# Interface mutations in a minibinder against a plant protein kinase

The target was a non-specific serine/threonine protein kinase from Asteraceae.

Target sequence: MVSSTSNSHIISLCTFLVCCYCYSCSAKDTITRGEFINDGDNYLESPGKKFRMGFFPHGNTTELRRYVGIWYTMDPKTIVWVGNRDKPVLDYTGVITVAEDGNFKVLNKDASVYFSTTTGNIAHYYINRRKFLYK

Starting binder sequence: QTYTLRLSFEPEKGGQRITVQLTNGFRIIILKDDDDDDDDDDFFVFFYNSNGRLIEYFYIRRR

Computed backbone of the complex, before any changes:
């Protein structure tokens, strides 16, 4: 009886802490130079919590392919943009960061570049319809 | 000035705008065309370089 009551208080306290964490938790909509978003359950989230930017898997193979993109918070399978669509990160070591030159980059643990705004196709004008996004 | 990447969203009745904005001037603007029809959701994606020039755009039809 006493042990059961003590466990109930512990569970209630843990529930309260989780609720307080979730209630007071707010995902950032901004990262600053020197900050990064790691792969995992980390993301940037727009004001109003409508969209998230972060890592997601694509493909239905056993191969590990990690992409950075933007999706609806309430419908995460709806990907509206993909950054490194031509060069997936093949492990969970990817990061989203702002480099010292102010450019957005996707890197891995070895600092290999998978996407960068400085490598945007300056000499090319692309029209890319549904190349990565499937109905 | 601090270099930043900011994800923003501007909801409107006729559509939605998602912006990835860098303080060096690069922008990705995603517009959702929220038509009254249920047969599709269309997105326009625009990429602007640090000089403010459009360098890429594409149209995505969903469903």
């Amino acid at each position: 009886m006493v042990s059961s009551t003590s466990n109930s208080h512990i569970i209630s306290l843990c529930t309260f802490l989780v609720c307080c964490y979730c209630y007071s938790c707010s995902a950032k909509d901004t990262i600053t130079r020197g900050e990064f978003i790691n792969d995992g359950d980390n993301y940037l989230e727009s004001p109003g919590k409508k969209f998230r930017m972060g890592f997601f898997p694509h493909g239905n193979t056993t191969e590990l392919r990690r992409y950075v993109g933007i999706w609806y918070t309430m419908d995460p399978k709806t990907i509206v943009w993909v950054g490194n669509r031509d060069k997936p990160v093949l492990d969970y070591t990817g990061v989203i960061t702002v480099a010292e030159d102010g450019n957005f980059k996707v890197l891995n643990k070895d600092a290999s570049v998978y996407f960068s705004t400085t490598t945007g196709n300056i000499a090319h004008y692309y029209i890319n319809r549904r190349k990565f996004l499937y109905k | 000035q601090t270099y930043t990447l900011r994800l923003s969203f501007e909801p409107e009745k006729g559509g939605q705008r998602i912006t990835v904005q860098l303080t060096n001037g690069f922008r990705i603007i995603i517009l959702k065309d929220d038509d009254d029809d249920d047969d599709d959701d269309d997105f326009f994606v625009f990429f602007y370089n640090s000089n403010g020039r459009l360098i890429e755009y594409f149209y995505i039809r969903r469903r």

All structures and binding effects described here were computed, and none was measured.

## 1. R6Q and F58Y

Together, R6Q and F58Y were predicted to leave the stability of the complex essentially unchanged. In the binder's first strand, Gln6 grazed target Asp29 and Thr30, as arginine had. In the fifth strand, Phe58 had lightly touched target Trp81 and Arg129, whereas tyrosine formed a hydrogen bond with Trp81. That bond may only have repaid the cost of removing water from its partners. The starting design remained the template for further mutation.

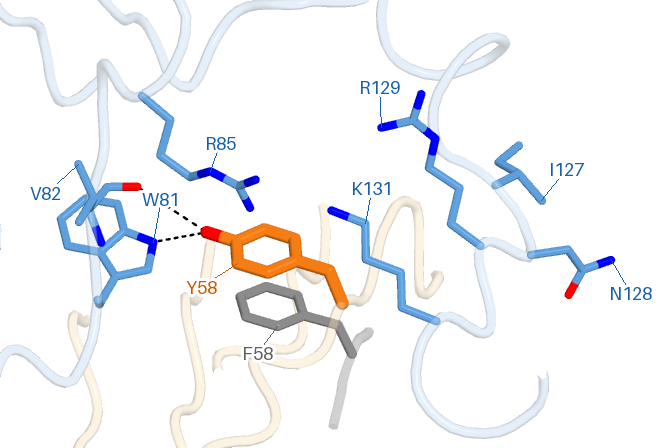
F58Y, with the old side chain in gray, the new one in orange and target residues, including Trp81 and Arg129, in blue. These views use one predicted model apiece and draw its polar contacts as dashes; the discussion ignores those that don't recur across predictions.

## 2. R6F and K32L

The variant carrying R6F and K32L was predicted to destabilize the complex and was discarded. In the template, Arg6 made only glancing contact, while Lys32 in the third strand rested against target Tyr72. Leucine may have been too short to preserve that packing, or phenylalanine may have suited the edge of the interface poorly. The variant could not be placed reliably on the target, leaving both possibilities open.

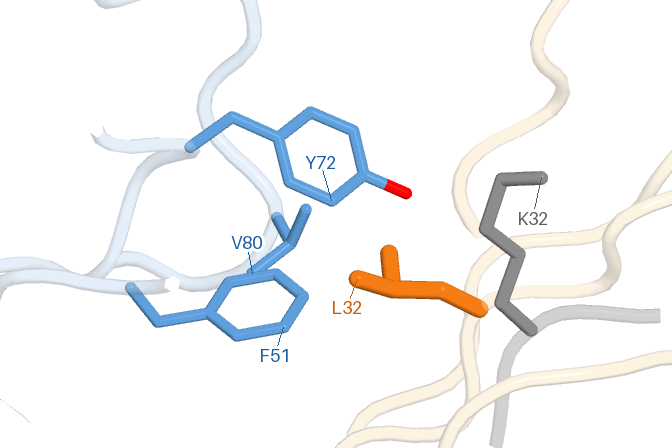
K32L laid onto the template's pose, near target Phe51, Tyr72 and Val80.

## 3. L7I, N24D and F58M

A large destabilization was predicted for L7I, N24D and F58M, so the template was retained. Binder Leu7 had made a backbone hydrogen bond with target Asp29 and packed against Leu44, Glu45, Ser46 and Arg52. The binder's loop residue Asn24 had hydrogen-bonded to target Asn103 and the Gly102 backbone. No dependable structure emerged, but isoleucine branches closer to the backbone than leucine, and aspartate lacks asparagine's donor group. Either could have been costly, and an effect of Met58 could not be excluded.

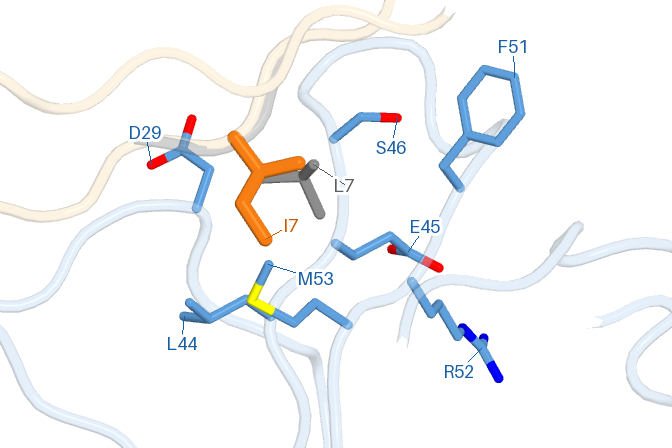
L7I among target Asp29, Leu44, Glu45, Ser46 and Arg52.

## 4. L5V, F47L and F58E

Combining L5V, F47L and F58E was predicted to destabilize the complex, and none was kept. Binder Leu5 had paired with the backbone of target Ile31 and packed against Val98 and Phe104, while binder Phe47 lay against target Trp81. The new binding mode was uncertain. Smaller side chains plausibly covered these hydrophobic surfaces less well, and Glu58 may have brought a charge too near them.

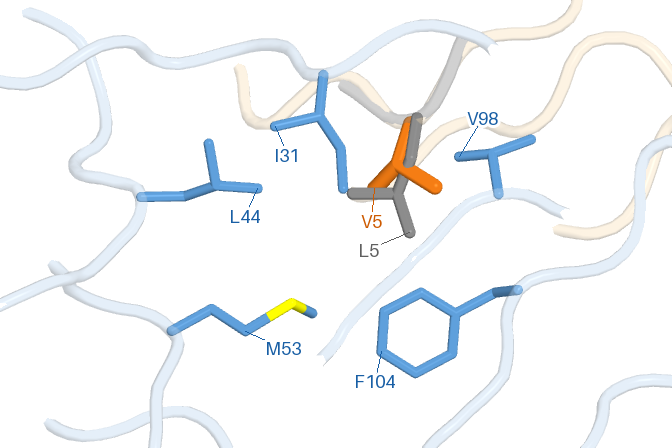
L5V beside target Ile31, Val98 and Phe104.

## 5. Y3T, F43W and Y59R

The complex was predicted to be destabilized by Y3T, F43W and Y59R, which were dropped. Binder Tyr3 had made a backbone hydrogen bond with target Arg33 and also lay along Glu100, Asp101 and Gly102. In the binder's fourth strand, Phe43 had packed against target Tyr72 and Val80, whereas binder Tyr59 had no persistent partner. Crowding by the larger tryptophan was one possible cause, but the variant's structure was too uncertain to show it.

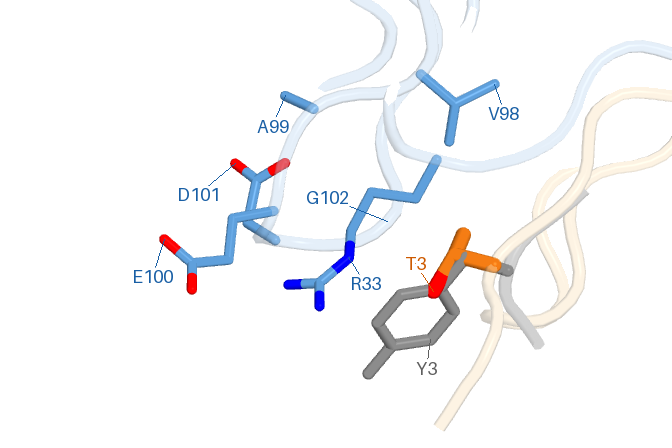
Y3T near target Arg33, Glu100, Asp101 and Gly102.

## 6. Q1E, K32I and D41L

Q1E, K32I and D41L were predicted to stabilize the complex, and this variant became the template. Where binder Lys32 had leaned on target Tyr72, isoleucine packed against Phe51 and Val80. Binder positions 1 and 41, previously without lasting contacts, now brushed target Arg33 and Thr78, respectively.

Elsewhere, binder Ile30, Phe43 and Phe47 lost their respective packing against target Val80, Tyr72 and Trp81. Replacing charged residues with aliphatic ones beside a hydrophobic patch probably outweighed these losses, although no mutation could be credited individually.

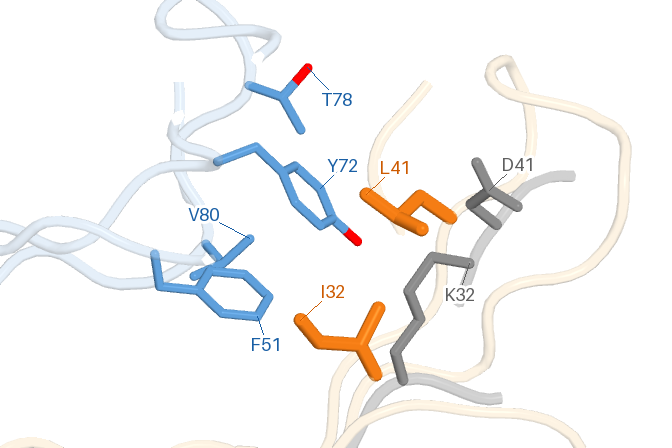
K32I and D41L with target Phe51, Tyr72, Thr78 and Val80.

## 7. Y3K and S8N

Further stabilization was predicted for Y3K with S8N, and both were carried forward. Binder Lys3 preserved the backbone hydrogen bond to target Arg33 and the packing against Arg33 and Gly102, but not tyrosine's packing against Glu100. Binder Asn8 skimmed target Ser46 and Pro47 just as serine had, and binder Ile32 ceased to pack against target Val80. These contacts did not explain the gain, though lysine may have complemented the target's nearby acidic Glu100 and Asp101.

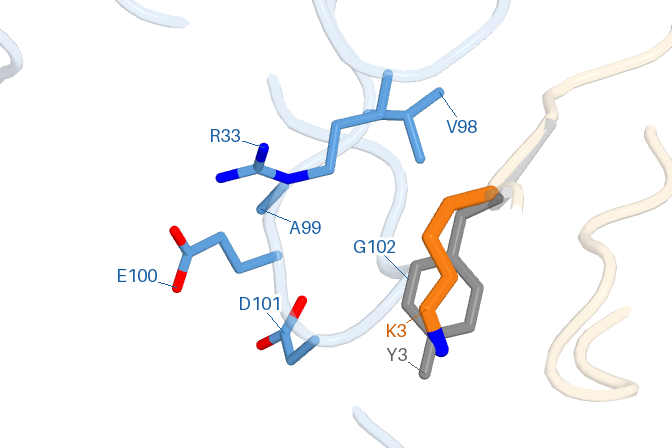
Y3K alongside target Arg33, Glu100, Asp101 and Gly102.

## 8. T4I, F26R and Y57F

The set T4I, F26R and Y57F was predicted to destabilize the complex severely and was rejected. Binder Thr4 had rested on target Thr30 and Thr32, and binder Phe26, in the third strand, on target Thr117. Binder Tyr57 had made no sustained contact. Exchanging a packed aromatic ring for a charge was the most drastic chemical change, but the variant gave no trustworthy structure and the three effects could not be separated.

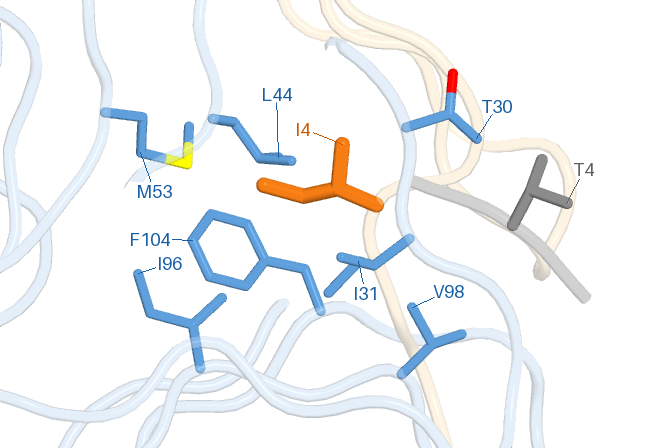
T4I superimposed on the template's pose, with target residues including Thr30 and Ile31.

## 9. F43V

On its own, F43V was predicted to stabilize the complex, and it entered the template. Phenylalanine had packed against target Val80, which valine only just reached. However, binder Ile32 regained its packing against that residue, and binder Gln16 gained a hydrogen bond to target Tyr72. The smaller side chain apparently let its neighbors settle against the target. This reading also fitted the destabilization predicted for the earlier variant containing the bulkier F43W.

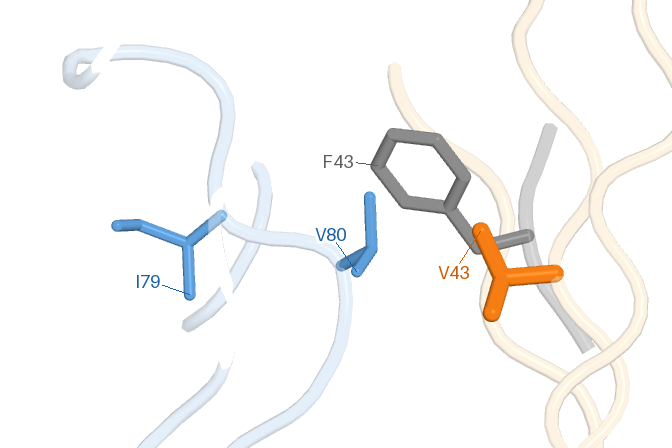
F43V next to target Ile79 and Val80.

## 10. F26Q

The single mutation F26Q was predicted to destabilize the complex greatly and was not adopted. The binder's phenylalanine had lain against target Thr117, and with glutamine no convincing binding mode remained. Both variants with a polar residue here fared very poorly, suggesting that the ring provided nonpolar packing, against the target or within the binder, that hydrogen-bonding groups could not replace.

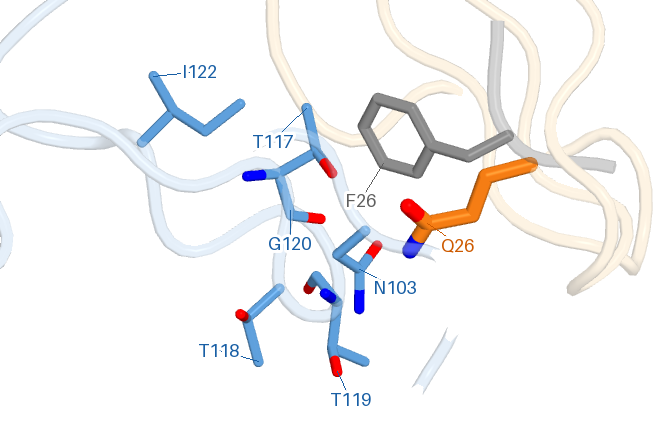
F26Q laid onto the template's pose, near target Asn103, Thr117 and Ile122.

## 11. Y57S

For Y57S, the prediction was a strongly destabilized complex, and the template stood. Tyr57, in the binder's fifth strand, had no consistent contact with the target, and the variant's placement was unresolved, so contacts offered no explanation. The aromatic ring may have supported the binder's own sheet, a role that the small serine would fill poorly.

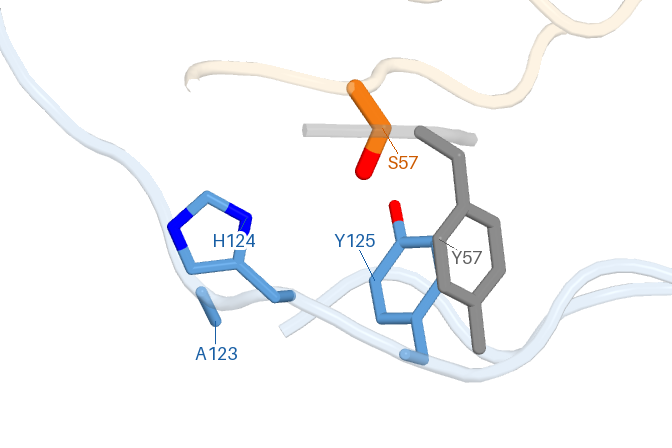
Y57S with target Ala123, His124 and Tyr125.

## 12. D33Y and I60Q

The pair D33Y and I60Q was predicted to stabilize the complex and gave the next template. Binder Ile60 had only skirted target Arg85 and Tyr134, whereas glutamine hydrogen-bonded to Arg85. Nearby, binder Phe58 gained packing against target Arg130. An amide is a natural acceptor for arginine, which made the new bond a plausible source of the gain. Binder position 33 had no lasting target contact before or after, but an indirect contribution from tyrosine remained possible.

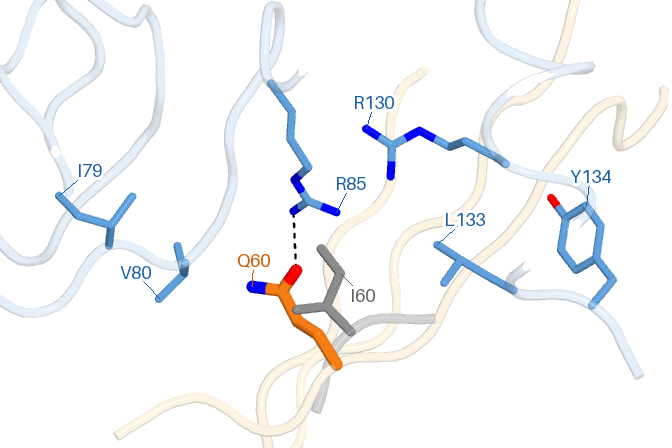
I60Q among target Arg85, Arg130, Leu133 and Tyr134.

## 13. I18V

I18V was predicted neither to stabilize nor to destabilize the complex appreciably, so isoleucine stayed. From the binder's second strand, both side chains packed against target Phe51 and Ile70. Valine is shorter but still branched and hydrophobic, which seemed sufficient for this patch.

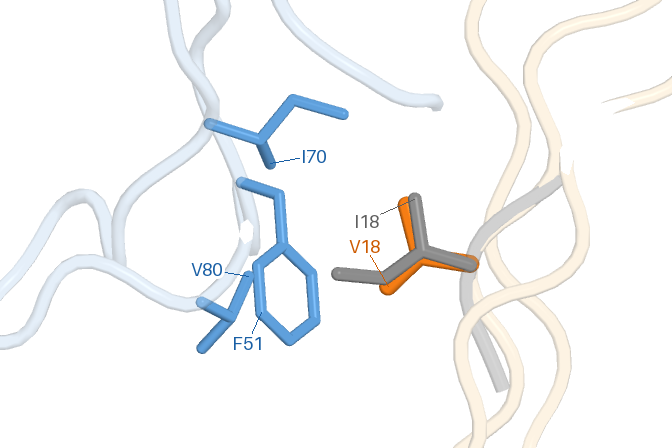
I18V beside target Phe51, Ile70 and Val80.

## 14. L7I, I28V and L41I

L7I, I28V and L41I were predicted to destabilize the complex sharply and were set aside. In the template, Leu7 nestled among target Leu44, Glu45, Ser46, Arg52 and Met53. Binder Ile28 packed against target Trp81 and Phe104, while binder Leu41 grazed target Tyr72 and Thr78. The variant's contacts could not be established. Both variants containing L7I had suffered large predicted losses, hinting that leucine's shape mattered, but that mutation was never tested alone, and shortening Ile28 could also have loosened the packing.

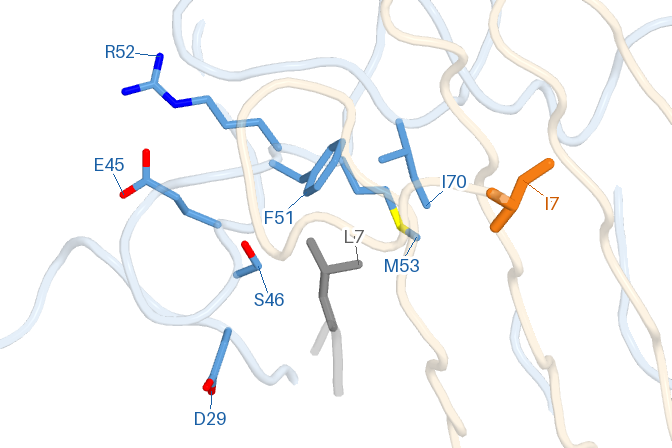
L7I overlaid on the template's pose, near target Glu45, Ser46, Arg52 and Met53.

## 15. L7N and I30N

Introducing L7N and I30N was predicted to destabilize the complex heavily, leaving the template unchanged. Binder Leu7 had occupied the site around target Leu44 and Met53, and binder Ile30 had rested on target Trp81. No reliable arrangement was found for the variant. Asparagine is similar in size to the residues it replaced, so the likely penalty was burying polar amides without suitable hydrogen-bond partners.

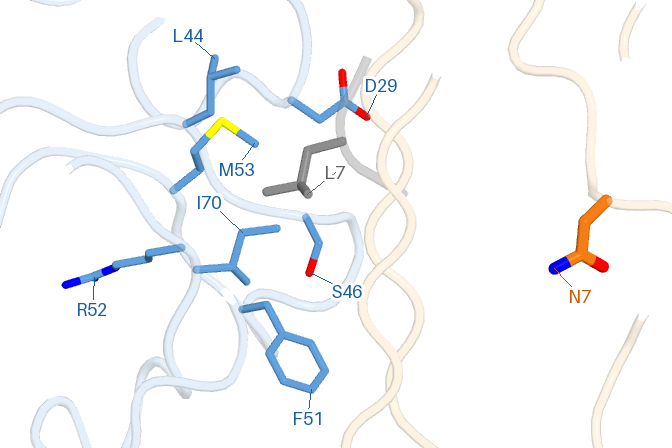
L7N placed on the template's pose, with target Asp29, Leu44, Arg52 and Met53.

## 16. R6Y and L22D

With R6Y and L22D, a major destabilization was predicted, and neither was retained. Leu22, in the binder's second strand, had packed against target Asn103, Phe104 and Thr117, whereas binder Arg6 was peripheral. A carboxylate would be costly to bury beside target Phe104, making L22D the likelier cause. The bound structure was uncertain, however, and the other variant with an aromatic residue at position 6 had also fared poorly.

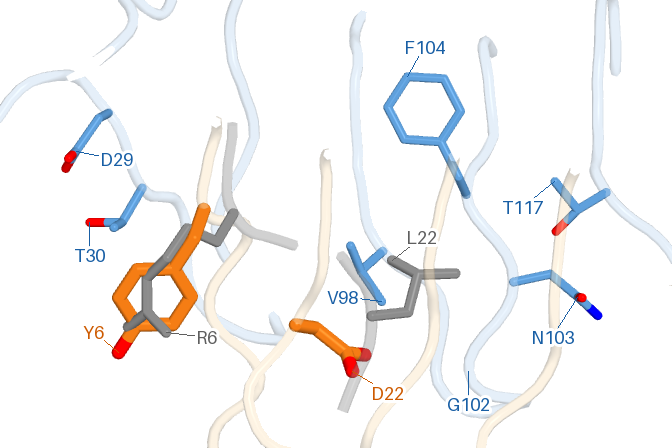
L22D and R6Y with target Asp29, Thr30, Asn103, Phe104 and Thr117.

## 17. N8S and F9A

Predicted stability was about the same after N8S and F9A, and the template was kept. Restoring binder Ser8 preserved the light contact with target Ser46 and Pro47. Binder Ala9 still packed against target Phe51 but no longer against Lys50, and the hydrogen bond from binder Gln16 to target Tyr72 disappeared. Neither that bond nor the ring at position 9 therefore appeared essential.

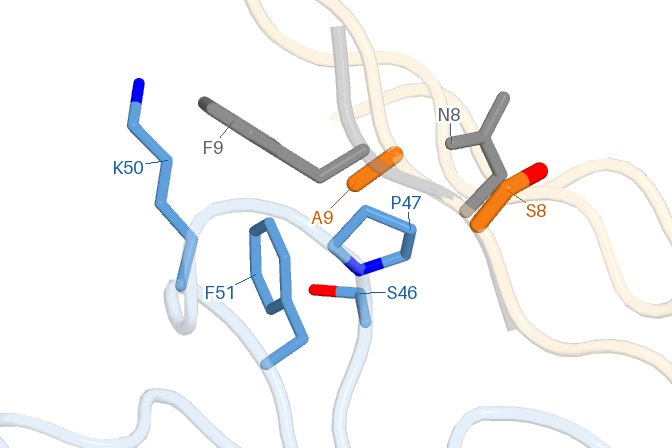
F9A and N8S near target Ser46, Pro47, Lys50 and Phe51.

## 18. I18E

I18E was predicted to destabilize the complex profoundly and was discarded. Binder Ile18 had packed against target Phe51 and Ile70, and the glutamate variant had no well-defined position on the target. Since valine had been tolerated, the loss probably reflected the cost of placing a charge against this nonpolar surface.

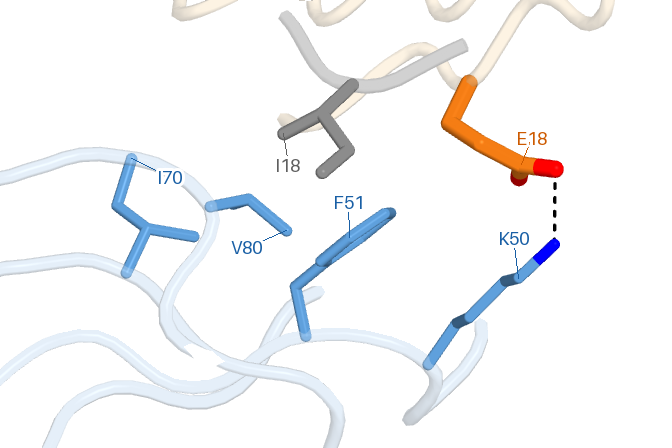
I18E with target Lys50, Phe51, Ile70 and Val80.

## The final design and the target's preferences

The best design was variant 12, which carried Q1E, Y3K, S8N, K32I, D33Y, D41L, F43V and I60Q. Together, these mutations were predicted to stabilize the complex greatly relative to the start, and the interface was modelled with confidence.

Final binder sequence: ETKTLRLNFEPEKGGQRITVQLTNGFRIIILIYDDDDDDDLDVFVFFYNSNGRLIEYFYQRRR

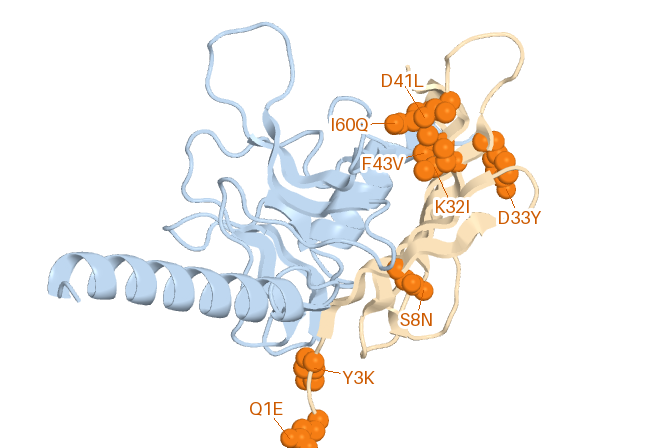
The final complex, with the target in pale blue, the binder in pale orange and side chains that differ from the start as orange spheres.

The predictions favored a binder whose positions 3, 5 and 7 paired with the backbone of target Arg33, Ile31 and Asp29, and whose sheet presented a hydrophobic face. Binder Leu5, Leu7, Ile18, Val20, Leu22, Ile28, Ile30 and Ile32 covered a target surface that included Phe51, Met53, Ile70, Val80, Trp81 and Phe104. Single mutations gave the clearest preferences: isoleucine or valine at binder position 18, phenylalanine over glutamine at 26, the compact valine over phenylalanine at 43, and tyrosine over serine at 57, perhaps to support the fold.

Around that face, the favored design placed Lys3 near target Glu100, Asn24 against target Gly102 and Asn103, and Gln60 against target Arg85, although these residues were varied only in combinations. Binder positions 8 and 9 appeared permissive. The predictions argued against polar or charged residues on the hydrophobic face and, less certainly, against replacing Leu7 even with isoleucine or trimming Leu5 and Ile28.